# Stepwise changes to a nanobody against an RNA polymerase alpha C-terminal domain protein

The target was an RNA polymerase alpha subunit C-terminal domain-containing protein from Sphingobacteriaceae.

Target sequence: MPYAEIILNTPITGLEFSEEFKRKAMQLGFHSLTGLLEHQPSELLKFPGFGYRMLTEYISFMEKEKLGKYIMP

Starting nanobody (the binder, numbered sequentially): QVQLQESGGGLVQAGGSLRLSCTYSGQISSIALLGWFRQAPGKERETVATIATRSGLIQYADAVKGRFTISRDNAKDTVYLEMNSLKPEDTAVYYCASGVYGRGGTVTENWGQGTQVTVSS

All structures and binding effects described here were predicted by computation, and none was measured experimentally.

## Trial 1: G35→D + A52→K + G105→M

G35→D + A52→K + G105→M weakened the modelled interaction relative to the starting design, the first parent. Binder G35 (CDR1) had made a backbone hydrogen bond to target Y52. Binder A52 (CDR2) had grazed target I59 and E63, and G105 (CDR3) target S18 and E57. All three residues grew, so crowding was plausible, but the variant had no reliable pose to show it.

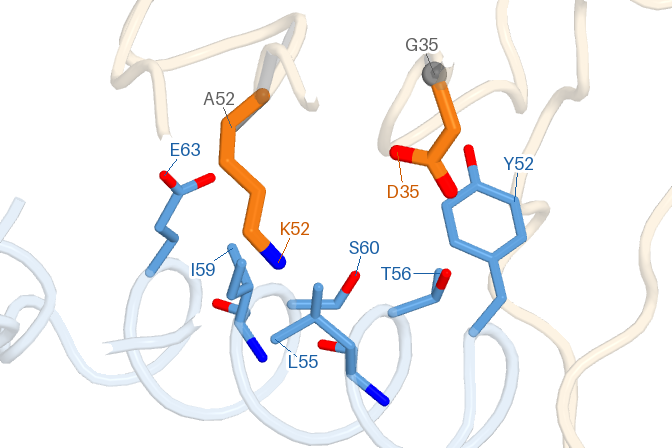
A52→K and G35→D near target Y52, I59 and E63, with old side chains gray, new ones orange and target residues blue. The close-ups each come from a single predicted structure, whose polar contacts are dashed; the description keeps to bonds found in a majority of the models.

## Trial 2: A32→P + Q59→T + G105→N

The predicted effect of A32→P + Q59→T + G105→N was negative. Binder Q59 (CDR2) had rested against target P41 and hydrogen-bonded to the backbone of target S42, a reach that threonine may lack. Binder A32 (CDR1) and G105 had made only marginal contacts, although proline and asparagine could have altered their loops. The binding mode became uncertain.

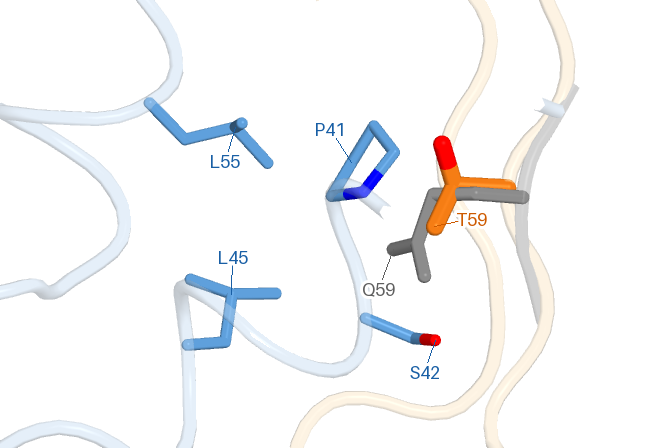
Q59→T beside target P41 and S42.

## Trial 3: G35→W + I58→V + V100→H

G35→W + I58→V + V100→H was predicted to be harmful, and the complex could not be modelled with confidence. Tryptophan put a large ring where binder G35 had met target Y52, possibly obstructing it. Binder I58 (CDR2) and V100 (CDR3) had only brushed target P73 and T56, respectively.

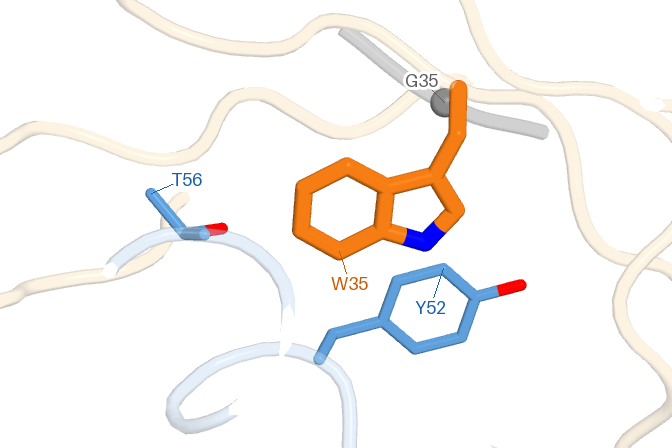
G35→W beside target Y52 and T56.

## Trial 4: L33→I + L57→D + S98→D

With L33→I + L57→D + S98→D, the modelled interaction got weaker. Binder L33 (CDR1) had packed against target Y52, L55 and T56, with a backbone hydrogen bond to that tyrosine. Binder L57 (CDR2) had covered target I71 and P73, nonpolar neighbours likely to suit aspartate poorly. Binder S98 (CDR3) had scarcely met target Y52. No dependable pose emerged.

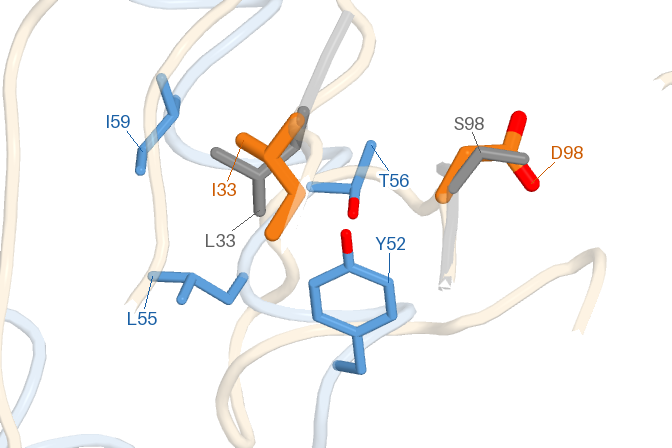
L33→I and S98→D near target Y52, L55 and T56.

## Trial 5: L57→S + Q59→L + V107→N

L57→S + Q59→L + V107→N had a negative predicted effect and left the binder's placement unresolved. Serine reduced the nonpolar surface available to target I71 and P73, and leucine could not repeat the hydrogen bond to target S42. Binder V107 (CDR3) had lain against target R53, T56 and E57, with a backbone bond to R53. Any of the three changes could have been responsible.

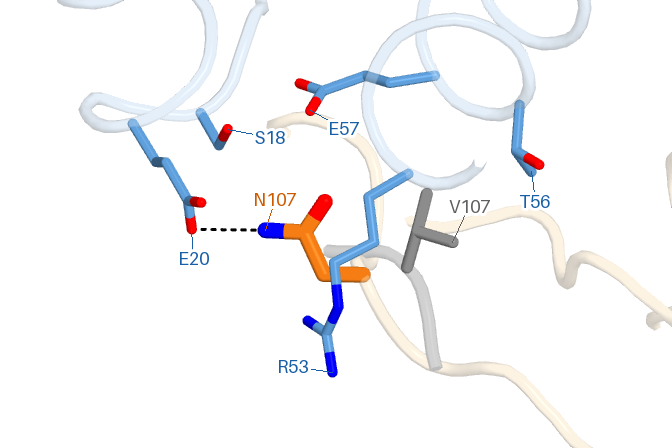
V107→N near target R53, T56 and E57.

## Trial 6: S55→N + I58→W + A97→I

The modelled interaction weakened under S55→N + I58→W + A97→I. Binder S55 (CDR2) had hydrogen-bonded to target E63, and asparagine's longer side chain may not have matched that geometry. Binder A97 (CDR3) had met target Y52 through packing and a backbone bond, while I58 had been peripheral. Without a trustworthy pose, the three contributions remained unclear.

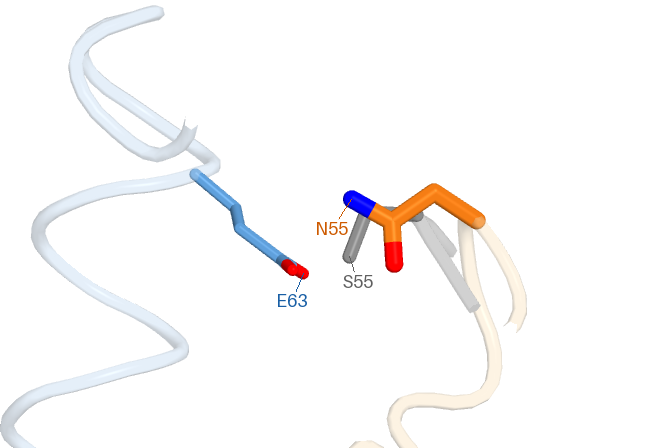
S55→N beside target E63.

## Trial 7: A52→F

A52→F alone was predicted to be harmful. Binder A52 had been in slight contact with target I59 and E63, and the variant had no well-defined pose. The site may have had too little room for an aromatic ring, so sparse contact need not mean free space.

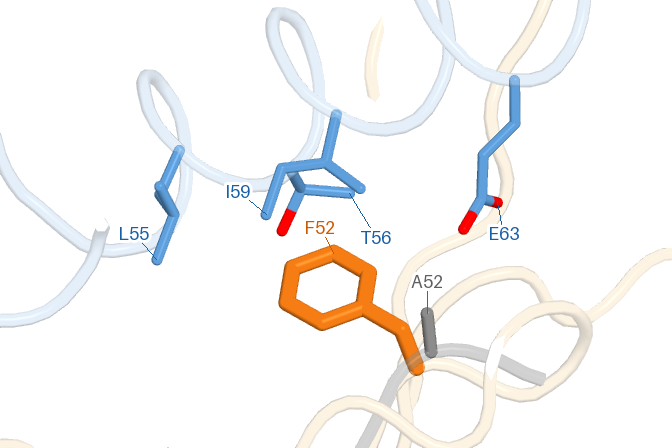
A52→F near target L55, T56, I59 and E63.

## Trial 8: S55→D + V107→A + E109→K

For S55→D + V107→A + E109→K, the predicted effect was negative, with no reliable binding mode. Aspartate replaced the hydroxyl that had bonded to target E63 with a like charge. Binder E109 (CDR3) had packed against target Y52 and R53 and bonded to the R53 backbone, so lysine brought positive charge near an arginine. Either repulsion, or reduced packing at binder position 107, might have mattered.

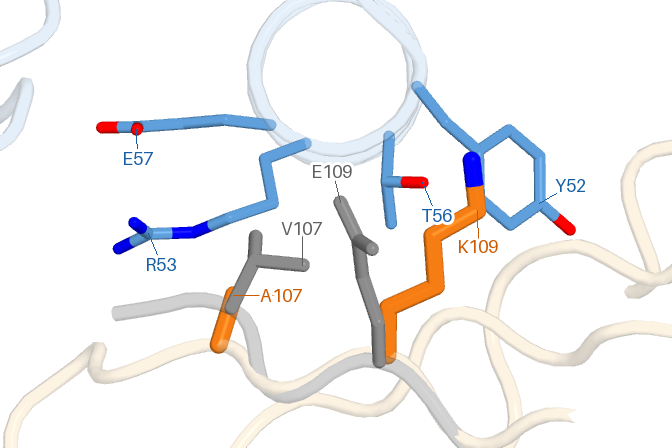
V107→A and E109→K near target Y52, R53, T56 and E57.

## Trial 9: S55→I

S55→I made the modelled interaction weaker and the pose uncertain. Isoleucine cannot form the side-chain hydrogen bond that binder S55 had made to target E63. Together with the asparagine and aspartate variants, this single change suggested a preference for a small hydroxyl beside the carboxylate.

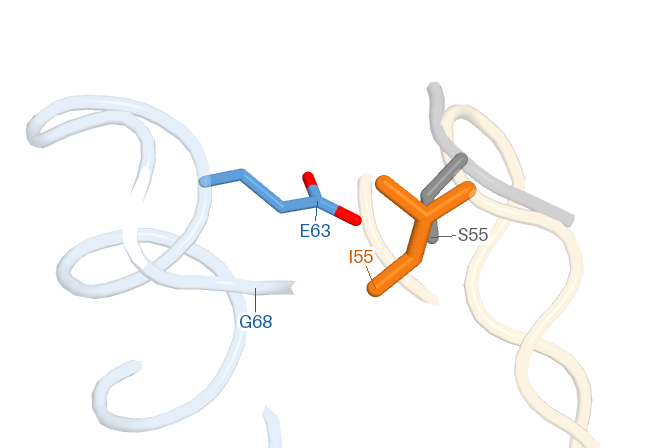
S55→I near target E63 and G68.

## Trial 10: G105→A

The predicted effect of G105→A was negative, and no convincing pose was found. The faint contacts of binder G105 with target S18 and E57 did not explain this. CDR3 may have needed glycine's backbone freedom or lack of bulk, which would also fit the methionine and asparagine variants.

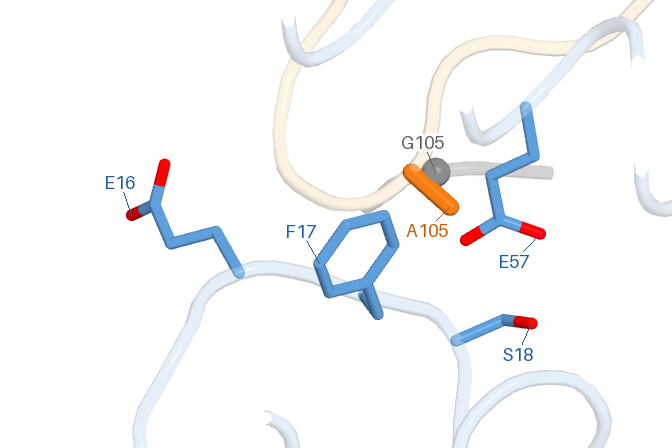
G105→A near target E16, F17, S18 and E57.

## Trial 11: Y101→F

Y101→F was predicted to be harmful. Binder Y101 (CDR3) had lain against target E57 and S60 and hydrogen-bonded to target K64. Phenylalanine kept the ring but lacked the hydroxyl, and the variant could not be placed reliably. In this parent's pose, a ring among polar neighbours probably depended on that hydroxyl.

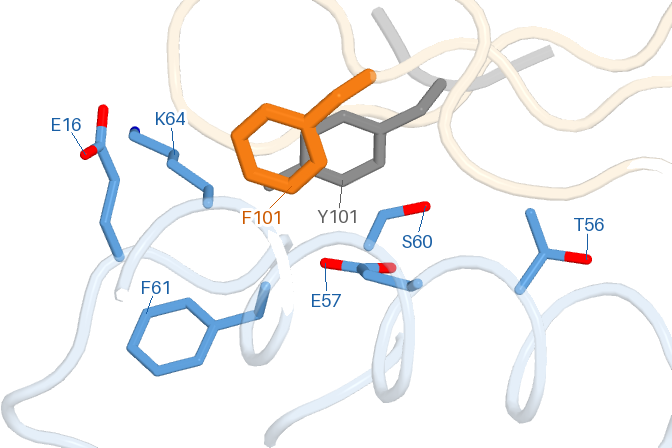
Y101→F among target E57, S60 and K64.

## Trial 12: L33→K + L34→D + V100→D

L33→K + L34→D + V100→D weakened the modelled interaction, again without a dependable pose. Three nonpolar residues became charged, including binder L33 at the patch formed by target Y52, L55 and T56. Binder L34 (CDR1) had hardly reached the target, but this position usually points into the nanobody core, where aspartate could disturb folding. The starting design remained the parent.

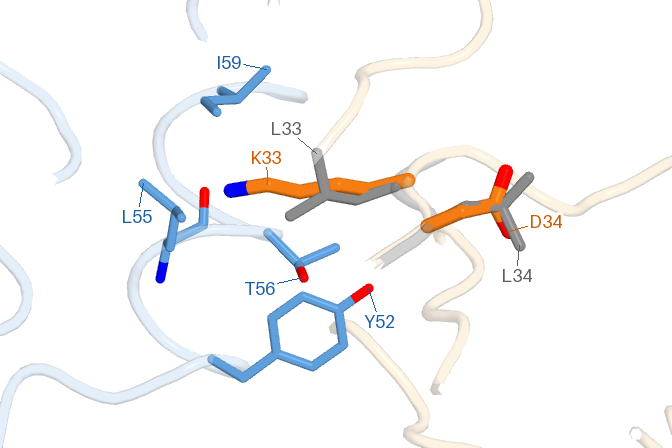
L33→K and L34→D near target Y52, L55, T56 and I59.

## Trial 13: L33→Y + A97→I + Y101→A

L33→Y + A97→I + Y101→A strengthened the modelled interaction, and the variant became the parent. Binder Y33 kept only the contact with target T56, I97 had no consistent target contact, and A101 packed against target S60 and K64.

The binder also shifted. Its A32 gained target S60, its A52 gained target E63, and its framework T47 moved from target L45 to Y52. Binder F37 lost target Y52, and the salt bridge from binder D62 to target K46 disappeared. Since the changed residues mostly lost contacts, the benefit may have come from repositioning, and no single change could be credited.

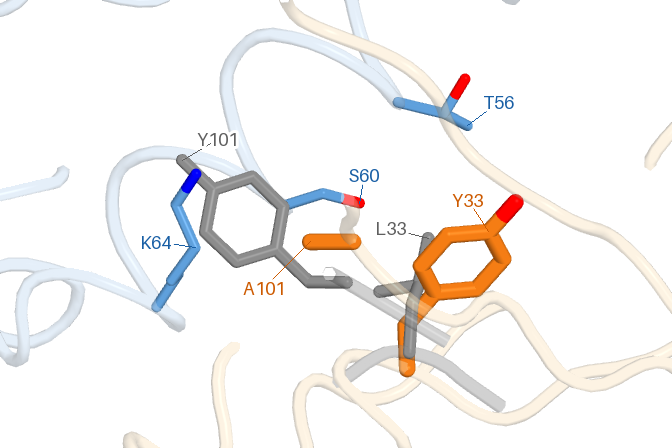
Y101→A and L33→Y near target T56, S60 and K64.

## Trial 14: A101→Y

The reversion A101→Y made the modelled interaction much weaker, with no credible pose. Binder A101 had fitted against target S60 and K64, and the shifted arrangement may have left no room there for a ring. Tyrosine had been accommodated in the starting design, so its effect appeared to depend on binder positions 33 and 97.

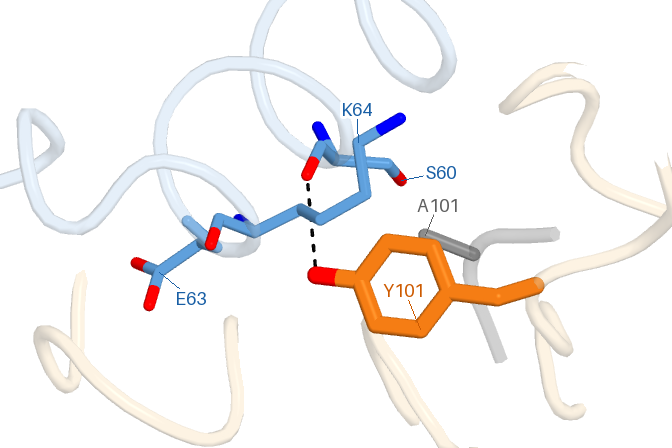
A101→Y near target S60, E63 and K64.

## Trial 15: A52→S + G102→I + G105→A

A52→S + G102→I + G105→A had a strongly negative predicted effect, and the pose became indeterminate. In the parent, binder A52 packed against target E63, while the backbones of binder G102 (CDR3) and G105 hydrogen-bonded to target K64 and the target E16 backbone, respectively. Side chains on these glycines may have distorted the loop. The contribution of the small serine could not be separated.

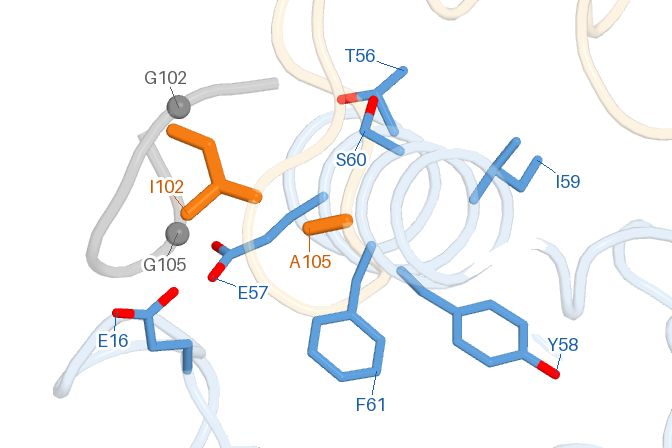
G105→A and G102→I near target E16, E57, S60 and F61.

## Trial 16: S30→N + R54→S + S55→I

S30→N + R54→S + S55→I was predicted to be very harmful. Binder S30 (CDR1) had made no lasting target contact. Binder R54 (CDR2) had packed against target K66 despite their like charges, and S55 against target G68. Both had bonded to target E63 through their backbones, and S55 had made a further hydrogen bond to it. Disruption of this cluster was a likely cause, though no reliable pose confirmed it.

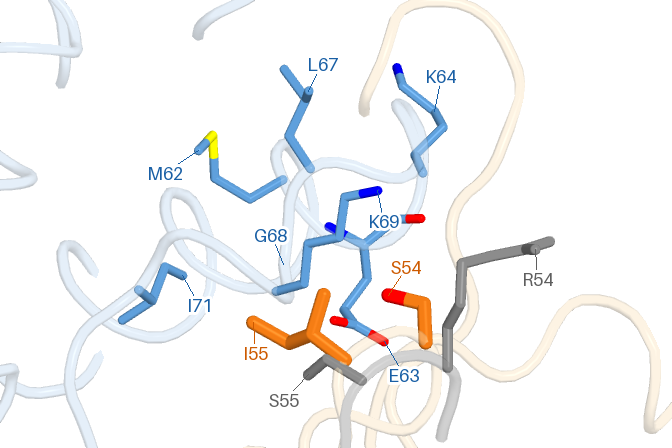
S55→I and R54→S near target E63, K64 and G68.

## Trial 17: Y33→F + G102→A + G105→R

The modelled interaction became far weaker with Y33→F + G102→A + G105→R, and no binding mode was well supported. Phenylalanine retained the ring with which binder Y33 had met target T56. The two glycines that had bonded to target K64 and E16 were again replaced, which made altered CDR3 geometry a plausible but unisolated cause.

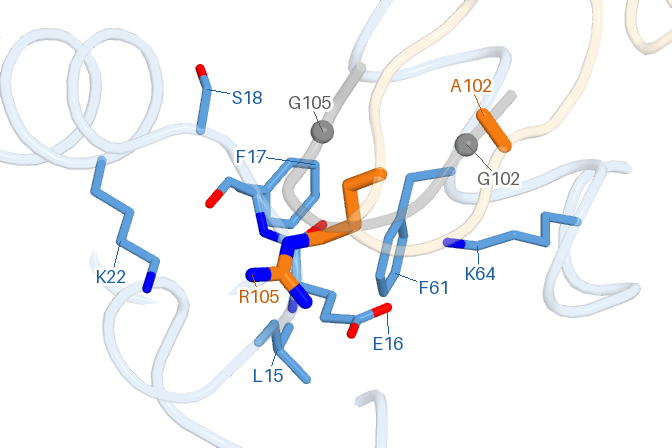
G105→R and G102→A near target E16, F17, F61 and K64.

## Trial 18: Y33→L

The reversion Y33→L made the modelled interaction much stronger and was carried forward. Where tyrosine had touched only target T56, leucine packed against target Y52, L55 and T56 and regained the backbone bond to Y52. Its compact, nonpolar shape probably suited this helical surface better.

The pose shifted again. Binder T47 returned from target Y52 to L45, binder T50 gained target Y52, and binder D62 recovered its salt bridge with target K46. The packing of binder A32 and A52 against target S60 and E63 was lost. The new parent differed from the start only by A97→I + Y101→A.

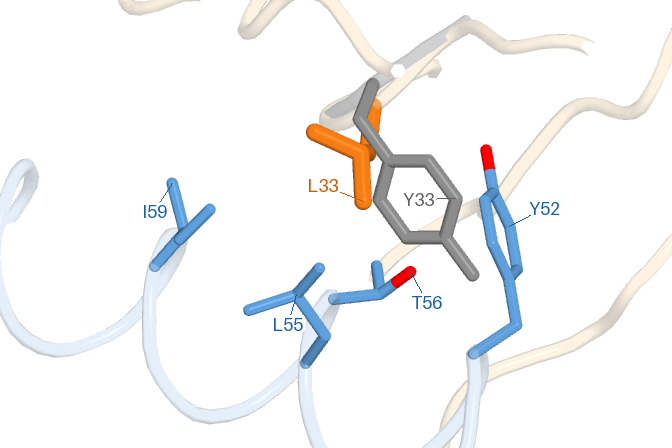
Y33→L near target Y52, L55, T56 and I59.

## Trial 19: A32→Q + G99→Y + A101→Y

A32→Q + G99→Y + A101→Y was predicted to be helpful and was kept. All three binder positions had made only glancing contacts in the parent. Q32 now reached target S60, E63 and K64, a polar surface suited to an amide, and Y99 (CDR3) rested on target T56. Y101 packed against target E57, S60, F61 and K64 and hydrogen-bonded to the target E16 backbone.

As the pose moved, binder L33 exchanged target Y52 and L55 for I59, while binder T47 and A52 gained target Y52 and E63, respectively. Broader coverage of the target helix may have explained the gain, which could not be assigned to one change. Unlike in trial 14, Y101 was accompanied by L33, Q32 and Y99.

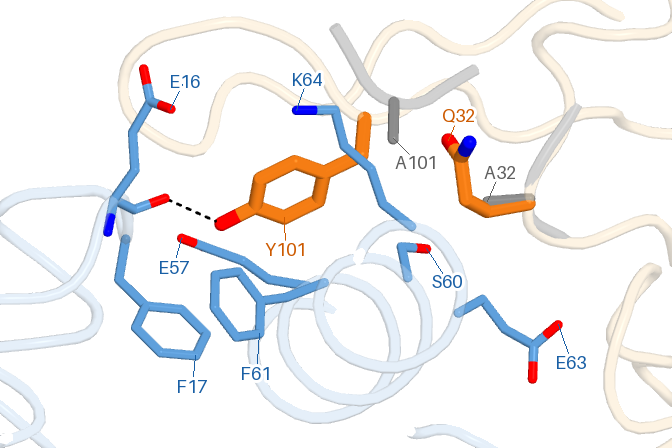
A101→Y and A32→Q near target E16, S60, F61, E63 and K64.

## Final design

The trial 19 variant was the best overall, with a confidently modelled interface and a much stronger predicted interaction than the start. Its net changes were A32→Q + A97→I + G99→Y.

Final sequence: QVQLQESGGGLVQAGGSLRLSCTYSGQISSIQLLGWFRQAPGKERETVATIATRSGLIQYADAVKGRFTISRDNAKDTVYLEMNSLKPEDTAVYYCISYVYGRGGTVTENWGQGTQVTVSS

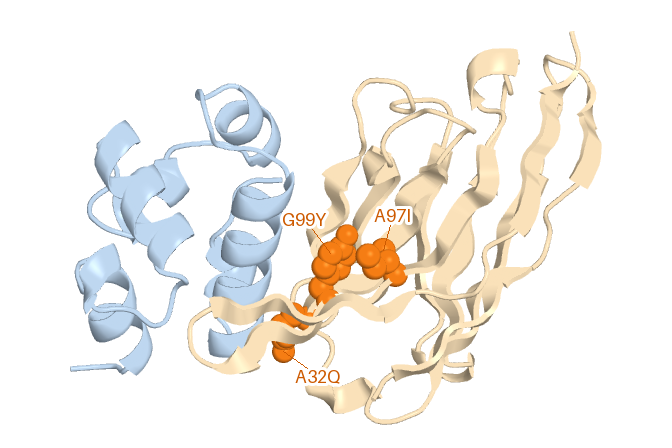
The whole final complex, with the target pale blue, the binder pale orange and side chains that differ from the start as orange spheres.

## What the predictions favor against this target

The predictions favored coverage of the target helix from Y52 to K64. Leucine at binder position 33, against target T56 and I59, was clearly preferred to tyrosine. Q32 and Y99 extended this coverage, although neither was tested alone, and I97 had no evident contact role. Y101 supplied a ring against target F61 and a hydrogen bond to target E16, but it was favored only with suitable residues elsewhere.

Around target E63, the predictions favored a small residue at binder position 52 and serine at 55, with R54 adding hydrogen bonds. Nonpolar L57 covered target I59, I71 and P73, Q59 met target P41, and V107 met target E57, though these were changed only in combinations. The CDR3 backbone reached target E16 and S18 through G104, and every variant that replaced nearby G102 or G105 was predicted to bind more weakly.

The predictions argued against an aromatic ring at binder position 52, loss of the hydroxyl at 55, phenylalanine at 101 and even a methyl group at 105. With less certainty, they also disfavored enlarging binder G35 and placing charges against the target's nonpolar patches.